Student: The target is a bacterial UPF0175 family protein: MLKVQTLVEAQLYPNTDAVIADALRHLLRARPELKIQLAIYRYQNENISLAKAASFAGVSWAQMKDILLEKGISLKLGVETLTEAQNEIQALRQELHECHCN

The starting design is an 83-residue minibinder: SEEEREREREINRQVEEQFEALAEIADAMTRNPELSPEKREEIKRRLIDTADTNYDTAEELAGIPPYLRRIYEELMRRIDAAQ

Predicted structure:
């Protein structure tokens, strides 16, 4: 059974990380649908934005939104998020104003 | 309709103002030597999360115009570069 280490011992790659990186690059090129599946996973588990998920998946924002909705995934979108963002901005400003404590 | 277009412009204007505020916070963080490394990383994460939420909101409610997309992209580069 061919091992990743054999490719390094044969001096085809400098180390095992280089072998794995090259293999992943070729895999994702051969199977671009995997990037979409990974984007879905990251949206659900790593709390990334829809914008980041779309960029990672190589699709438009609208396409990514449709993909997530088809999977039954809840999206946080709406005017309430503008208010939440303003509150966060105010909190960050206050924290920097008080930064001599931390 | 004209009302709908005005509402969309208002949303994009608010989002733009919030992007500008986030950029000012990133600059202020960079200029503050008393922040711990842990606090810097926390603030960067919060800036990124807030910017991305605003981008998502602008796309959903109004559609994001090219000028605002460019502002978002520049903001993200500035946050990433902040120490």
């Amino acid at each position: 059974m061919l091992k990743v280490q054999t490719l390094v011992e044969a001096q085809l790659y400098p180390n095992t990380d280089a072998v794995i990186a090259d293999a992943l690059r070729h895999l994702l090129r051969a199977r671009p649908e995997l990037k979409i599946q990974l984007a879905i996973y990251r949206y659900q588990n790593e709390n990334i934005s829809l914008a980041k998920a779309a960029s990672f998946a190589g699709v438009s924002w609208a396409q990514m939104k449709d993909i997530l909705l088809e999977k039954g995934i809840s999206l946080k979108l709406g005017v309430e998020t503008l208010t939440e963002a303003q509150n966060e901005i105010q909190a960050l400003r206050q924290e920097l104003h008080e930064c001599h404590c931390n | 309709s004209e009302e709908e277009r005005e509402r969309e412009r208002e949303i994009n204007r608010q989002v733009e103002e919030q992007f500008e505020a986030l950029a000012e916070i990133a600059d202020a963080m960079t200029r503050n030597p008393e922040l711990s490394p842990e606090k810097r990383e926390e603030i960067k994460r919060r800036l990124i999360d807030t910017a991305d939420t605003n981008y998502d909101t602008a796309e959903e409610l109004a559609g994001i115009p090219p000028y605002l997309r460019r502002i978002y992209e520049e903001l993200m580069r500035r946050i990433d570069a902040a120490q």

How does it sit?

Tutor: Two binder helices lie against a target helix bearing L82, I89, L92 and L96, with salt bridges alongside. The binder's second helix also reaches a patch around target A51, K52 and W61. All structures and binding effects here are computed estimates, untested by experiment. Each variant mutates the best binder so far, the template.

Student: In the binder's first helix, Q14 touches target L82. In its second, R46 pairs with target E88 and E95, and E60 meets target W61, K65 and L77. What's the likely effect of Q14E, R46K and E60D?

Tutor: Likely a loss in binding. No reliable pose emerges, so contacts cannot explain it. The shorter side chains at 46 and 60 may struggle to reach their partners.

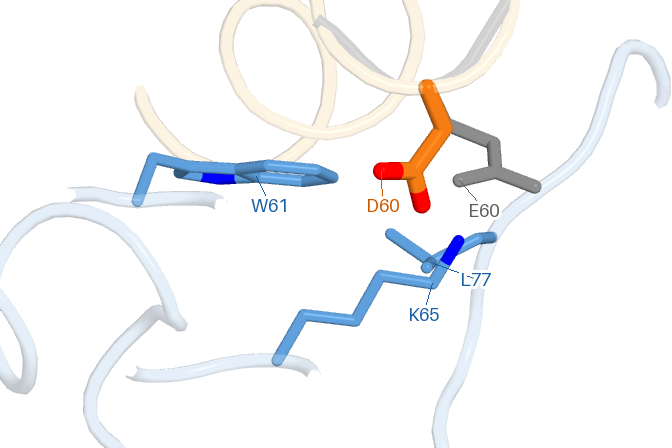
E60D laid onto the earlier pose, with the old side chain gray, the new one orange, and target W61, K65 and L77 blue. Throughout, dashed lines are the polar contacts of just the one model drawn; a bond that most other predictions lack is treated as absent in the text.

Student: Binder loop residue E34 rests on target H100, while I48 in the second helix grazes target K52. Is E34A with I48E harmful or helpful?

Tutor: Helpful, by prediction, so this becomes the template. A34 just brushes target C99, and E48 has no lasting partner. The contacts don't explain the gain.

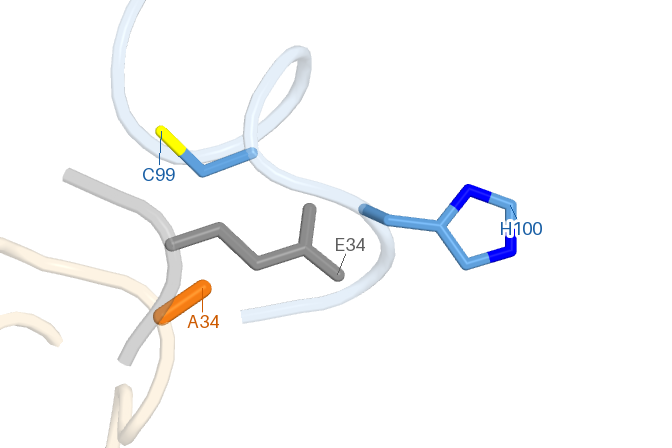
E34A beside target C99 and H100.

Student: Binder D52 now rests on target A51, and T57 hydrogen-bonds to target T81 and touches L82. With D52Y, T57V and the loop reversal A34E near target C99, is binding tighter or looser?

Tutor: Looser, in the model. E34 still only brushes target C99, Y52 meets target A51 and K52, and V57 lies against target T81 and L82. Losing the threonine's hydrogen bond, and binder L61's contact with target V79, may contribute.

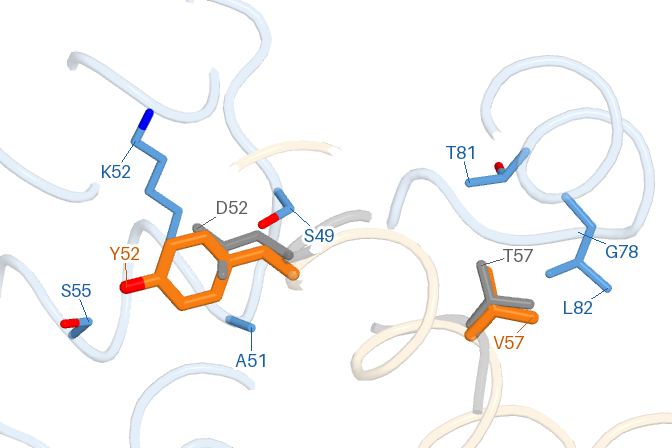
T57V and D52Y with target A51, K52, T81 and L82.

Student: Take just D52Y and T57V, at those same contacts with target A51, T81 and L82. Is binding increased, decreased or unchanged?

Tutor: Predicted binding is greatly decreased. Y52 touches only target A51, and V57 only target L82. Binder Q18 and D56 lose hydrogen bonds to target Q86 and L50 respectively, suggesting poorer seating of both helices.

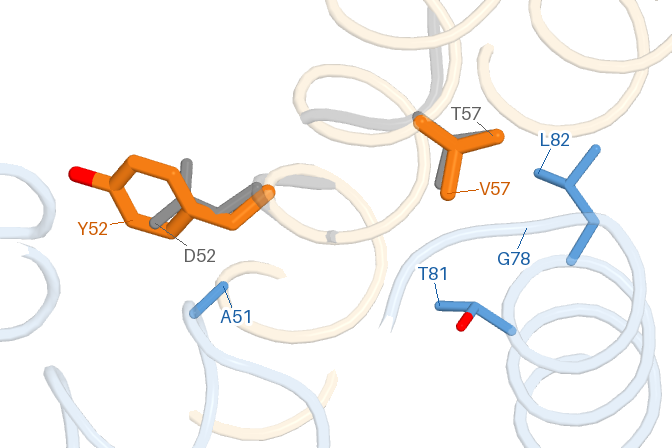
D52Y and T57V near target A51, T81 and L82, with the old binder laid onto the new pose.

Student: Binder Q14 leans on target L82, and D52 on target A51. How does Q14N with D52Y affect binding strength?

Tutor: Modeled strength falls sharply. N14 has no steady contact, Y52 moves to target W61 and A62, and binder D56 lets go of target L50. The second helix seems to sit differently on its patch.

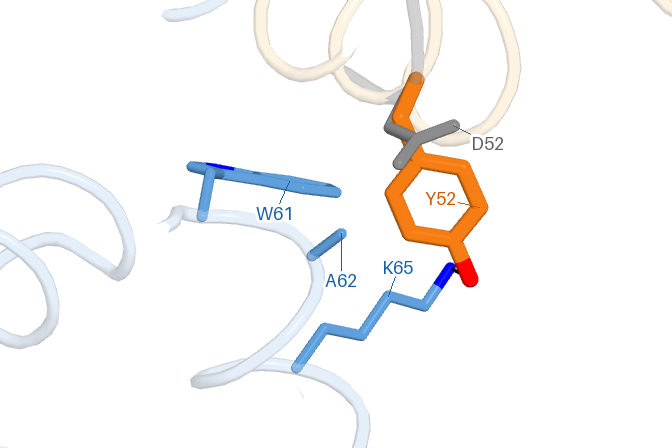
D52Y near target W61, A62 and K65, with the old binder laid onto the new pose.

Student: Binder E60 touches target W61 and L77 and forms a salt bridge with K65. What's the likely effect of E60A, together with A34E by target C99 and D52Y by target A51?

Tutor: Likely a gain, and all three enter the template. Y52 spreads over target A51, K52 and S55, A60 keeps target L77, and E34 skims target C99 and H100. The same mutations at 34 and 52 lose when paired with T57V, so tyrosine's value appears to depend on its neighbors.

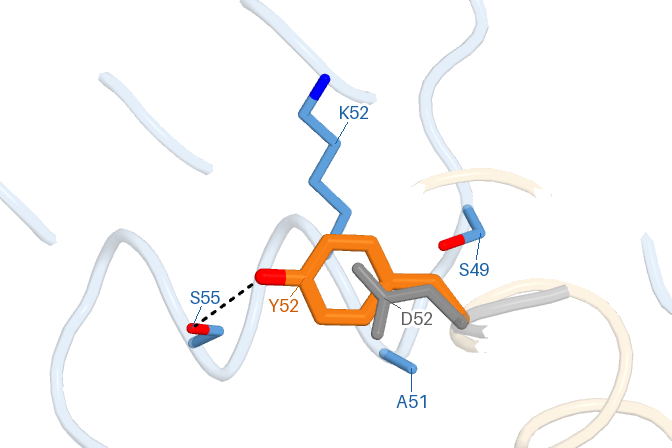
D52Y among target S49, A51, K52 and S55.

Student: Binder I25, in the first helix, nestles among target I89, L92, R93 and L96. D49 pairs with target K52, and Y52 covers target A51, K52 and S55. Are I25R, D49E and Y52R harmful or helpful?

Tutor: Very harmful, the prediction says. The pose shifts, E49 pairs with target K65, and R52 finds no stable partner. R25 hydrogen-bonds to the target's I89 backbone but brings positive charge near target R93, probably an unfavorable trade.

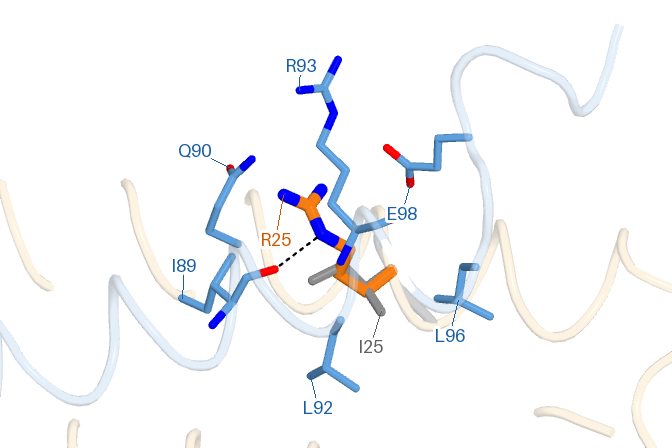
I25R near target I89, L92, R93 and L96, with the old binder laid onto the new pose.

Student: Binder A21 touches target I89, I25 fills that same cluster, and E59 lies on target W61. Is the A21V, I25V, E59Q variant tighter or looser?

Tutor: Much looser, as modeled. V21 and Q59 keep those partners, but V25 hardly reaches target L92, R93 and L96. Valine is one carbon smaller than isoleucine and may underfill the site.

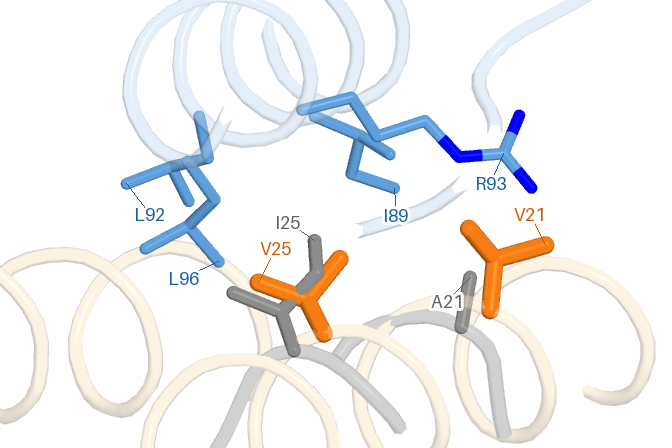
I25V and A21V against target I89, L92, R93 and L96.

Student: Binder D56 hydrogen-bonds to target W61 and the backbone of target L50 and A51, while E59 also touches W61. How would you classify binding after D56N and E59Q?

Tutor: Strongly decreased, by prediction. N56 touches target W61 without any of those bonds, and Q59 disengages. Aspartate accepts hydrogen bonds through two oxygens, so replacing one with a donor group plausibly breaks the network.

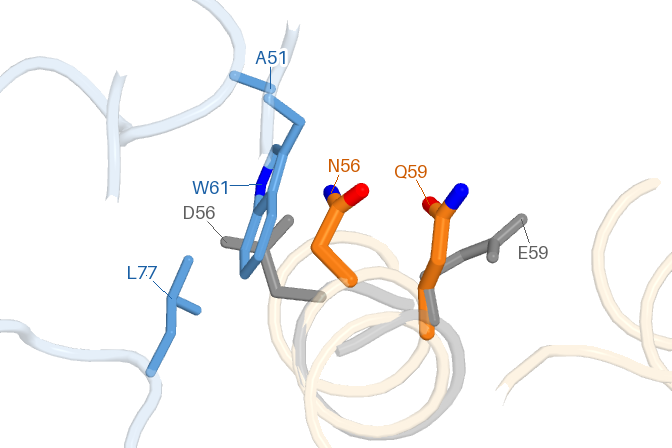
D56N and E59Q near target A51, W61 and L77, with the old binder laid onto the new pose.

Student: Binder L22 and I25 share target I89, and E59 sits on target W61. What is the impact of L22Y, I25E and E59R?

Tutor: Expected binding strength drops steeply, and the model cannot place the binder with confidence. Extra bulk and a charge against the hydrophobic stretch could be responsible, but no contacts confirm that.

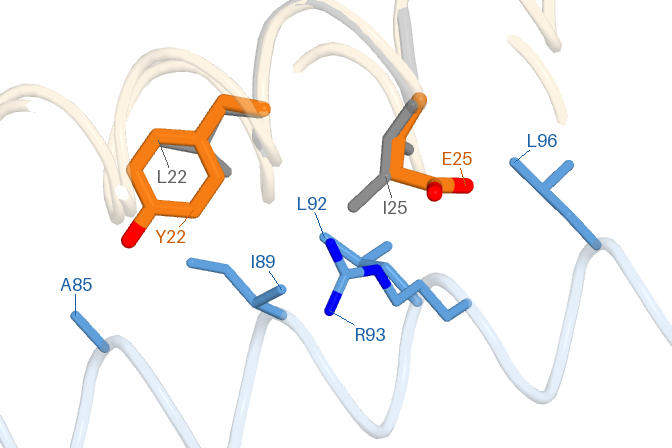
I25E and L22Y laid onto the earlier pose, near target A85, I89, L92, R93 and L96.

Student: Binder A21 meets target I89, I43 meets target L92, and D56 holds its three hydrogen bonds. What's the likely effect of A21I, I43L and D56Y?

Tutor: Likely a large loss. I21 adds target R93, L43 switches to target L96, and Y56 simply leans on target W61. The hydrogen bonds from binder positions 18 and 56 vanish, which probably outweighs any added packing.

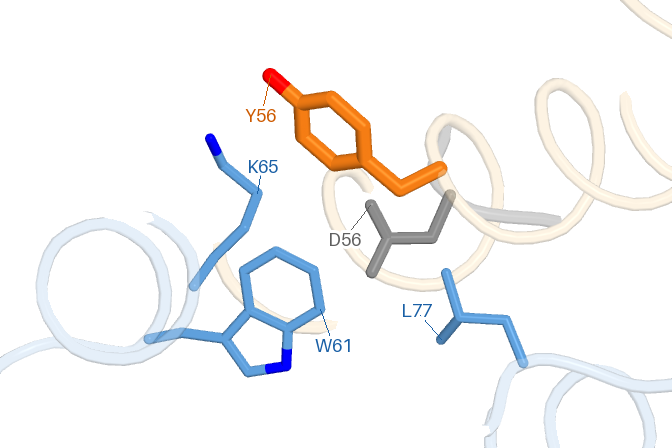
D56Y near target W61, K65 and L77, with the old binder laid onto the new pose.

Student: Binder Q18 hydrogen-bonds to target Q86 and the L82 backbone, and touches I89. Is Q18I, with D56N in the network at target L50, A51 and W61, harmful or helpful?

Tutor: Very harmful, going by the model. I18 contacts target L82, A85 and I89, while N56 holds nothing steadily. Hydrophobic contact apparently cannot make up for losing both polar anchors.

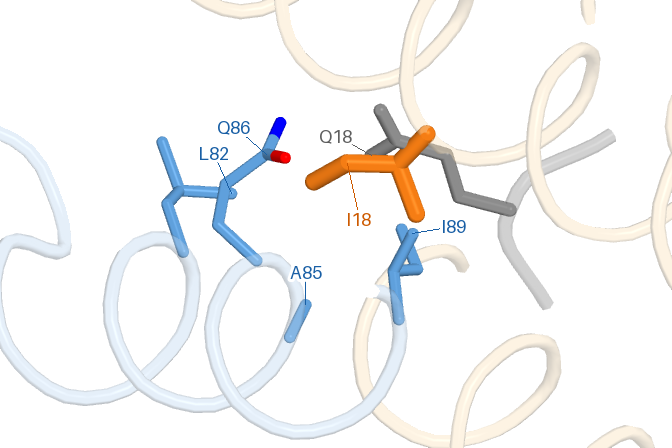
Q18I beside target L82, A85, Q86 and I89.

Student: Binder Q18 and A21 both touch target I89, and T57 bonds to target T81. Do Q18W, A21W and T57F make a tighter or a looser binder?

Tutor: Far looser, by prediction, with no trustworthy pose to inspect. Three large rings may simply not fit where the helices approach closely.

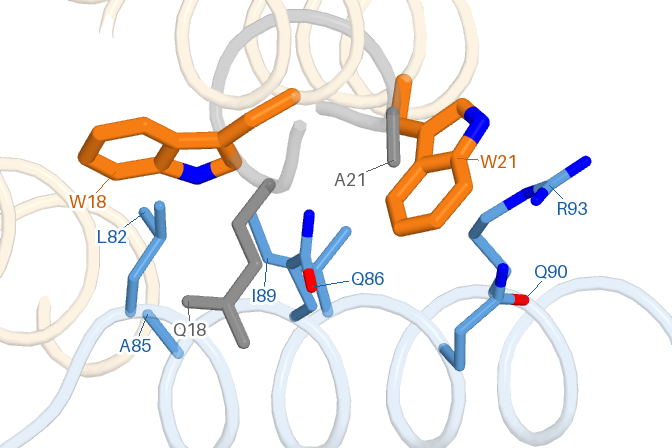
Q18W and A21W with target L82, Q86, I89 and R93.

Student: Binder Q14 touches target L82, I25 sits by target I89 and L92, and D56 bonds to target L50, A51 and W61. Do Q14Y, I25S and D56L leave binding increased, decreased or unchanged?

Tutor: Markedly decreased, as computed. Y14 keeps target L82 and bonds to Q86, but S25 only grazes target R93 and L96, and L56 scarcely reaches target L77. One new bond probably cannot offset two weakened sites.

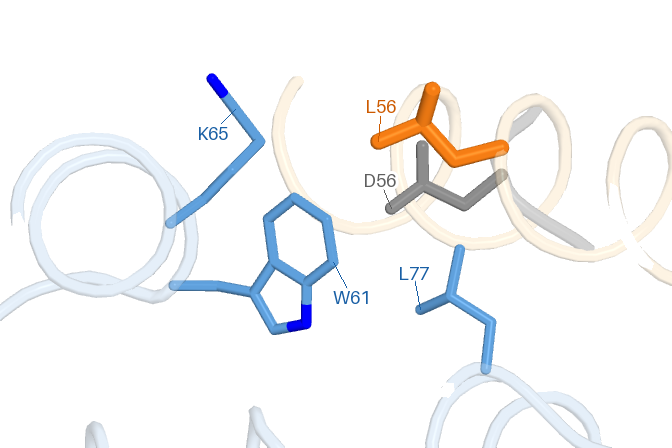
D56L near target W61, K65 and L77, with the old binder laid onto the new pose.

Student: Binder Q18 and D56 make those same hydrogen bonds, and A60 touches target L77. What do Q18K, D56A and A60H do to binding strength?

Tutor: It is predicted to decrease greatly. K18 lies along target L82, Q86 and I89 without hydrogen bonds. H60 keeps target L77, which A56 merely brushes. Again, the missing anchors are the likely cause.

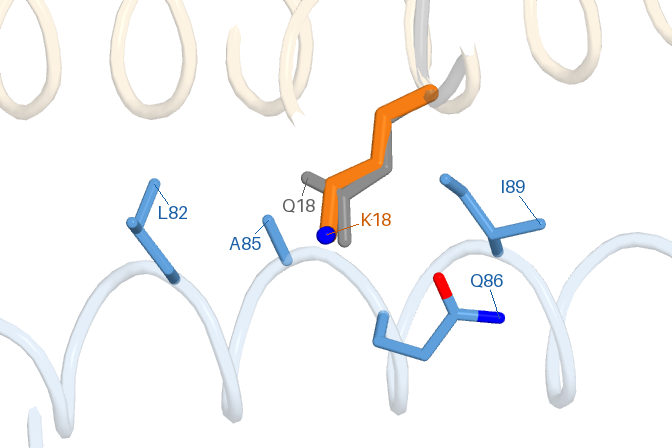
Q18K near target L82, A85, Q86 and I89, with the old binder laid onto the new pose.

Student: Binder Q14 and T57 touch target L82, V15 grazes it, and T57 bonds to target T81. What's the likely effect of Q14N, V15I and T57V?

Tutor: Likely a gain, making this the template. N14 nearly leaves target L82, I15 settles against it, and V57 contacts target V79 and L82. Better hydrophobic packing may repay the lost hydrogen bond. Q14N and T57V also occur in losing variants, and nothing isolates V15I, so the credit goes to the combination.

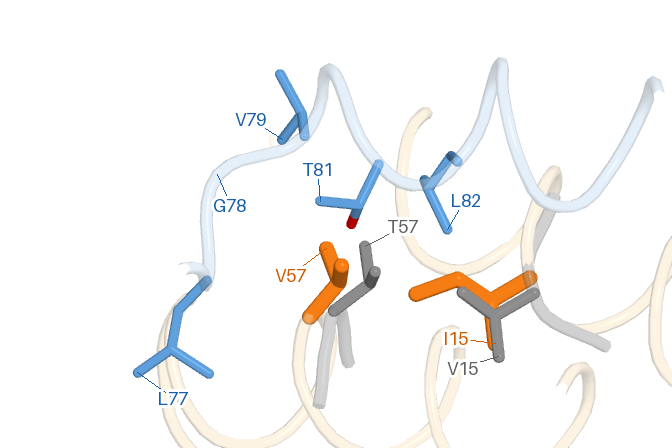
T57V and V15I around target V79, T81 and L82.

Student: Which design is best overall?

Tutor: That one, carrying Q14N, V15I, I48E, D52Y, T57V and E60A. It has a confidently modeled interface and is predicted to bind far better than the start: SEEEREREREINRNIEEQFEALAEIADAMTRNPELSPEKREEIKRRLEDTAYTNYDVAEALAGIPPYLRRIYEELMRRIDAAQ

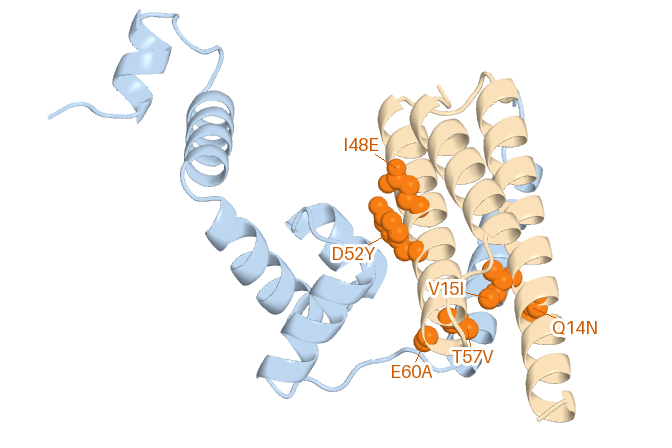
The final complex, with the target pale blue, the binder pale orange, and side chains that differ from the start as orange spheres.

Student: What does this target want from a binder?

Tutor: The predictions favor two polar anchors: aspartate at binder 56, bonding to target L50, A51 and W61, and glutamine at 18, bonding to target L82 and Q86. They also favor aliphatic packing, with binder I15 and V57 around target L82, and binder A21, L22, I25 and I43 along target I89 and L92. At the edges, binder E24, K39, R46 and D49 supply complementary charges, and Y52 fits in the company of a small A60.

They disfavor replacing either anchor, even with a near match like asparagine at 56, as well as shrinking or charging position 25 and crowding the interface with rings at 18, 21 or 22. Since the mutations come in groups, each single-position preference remains an inference.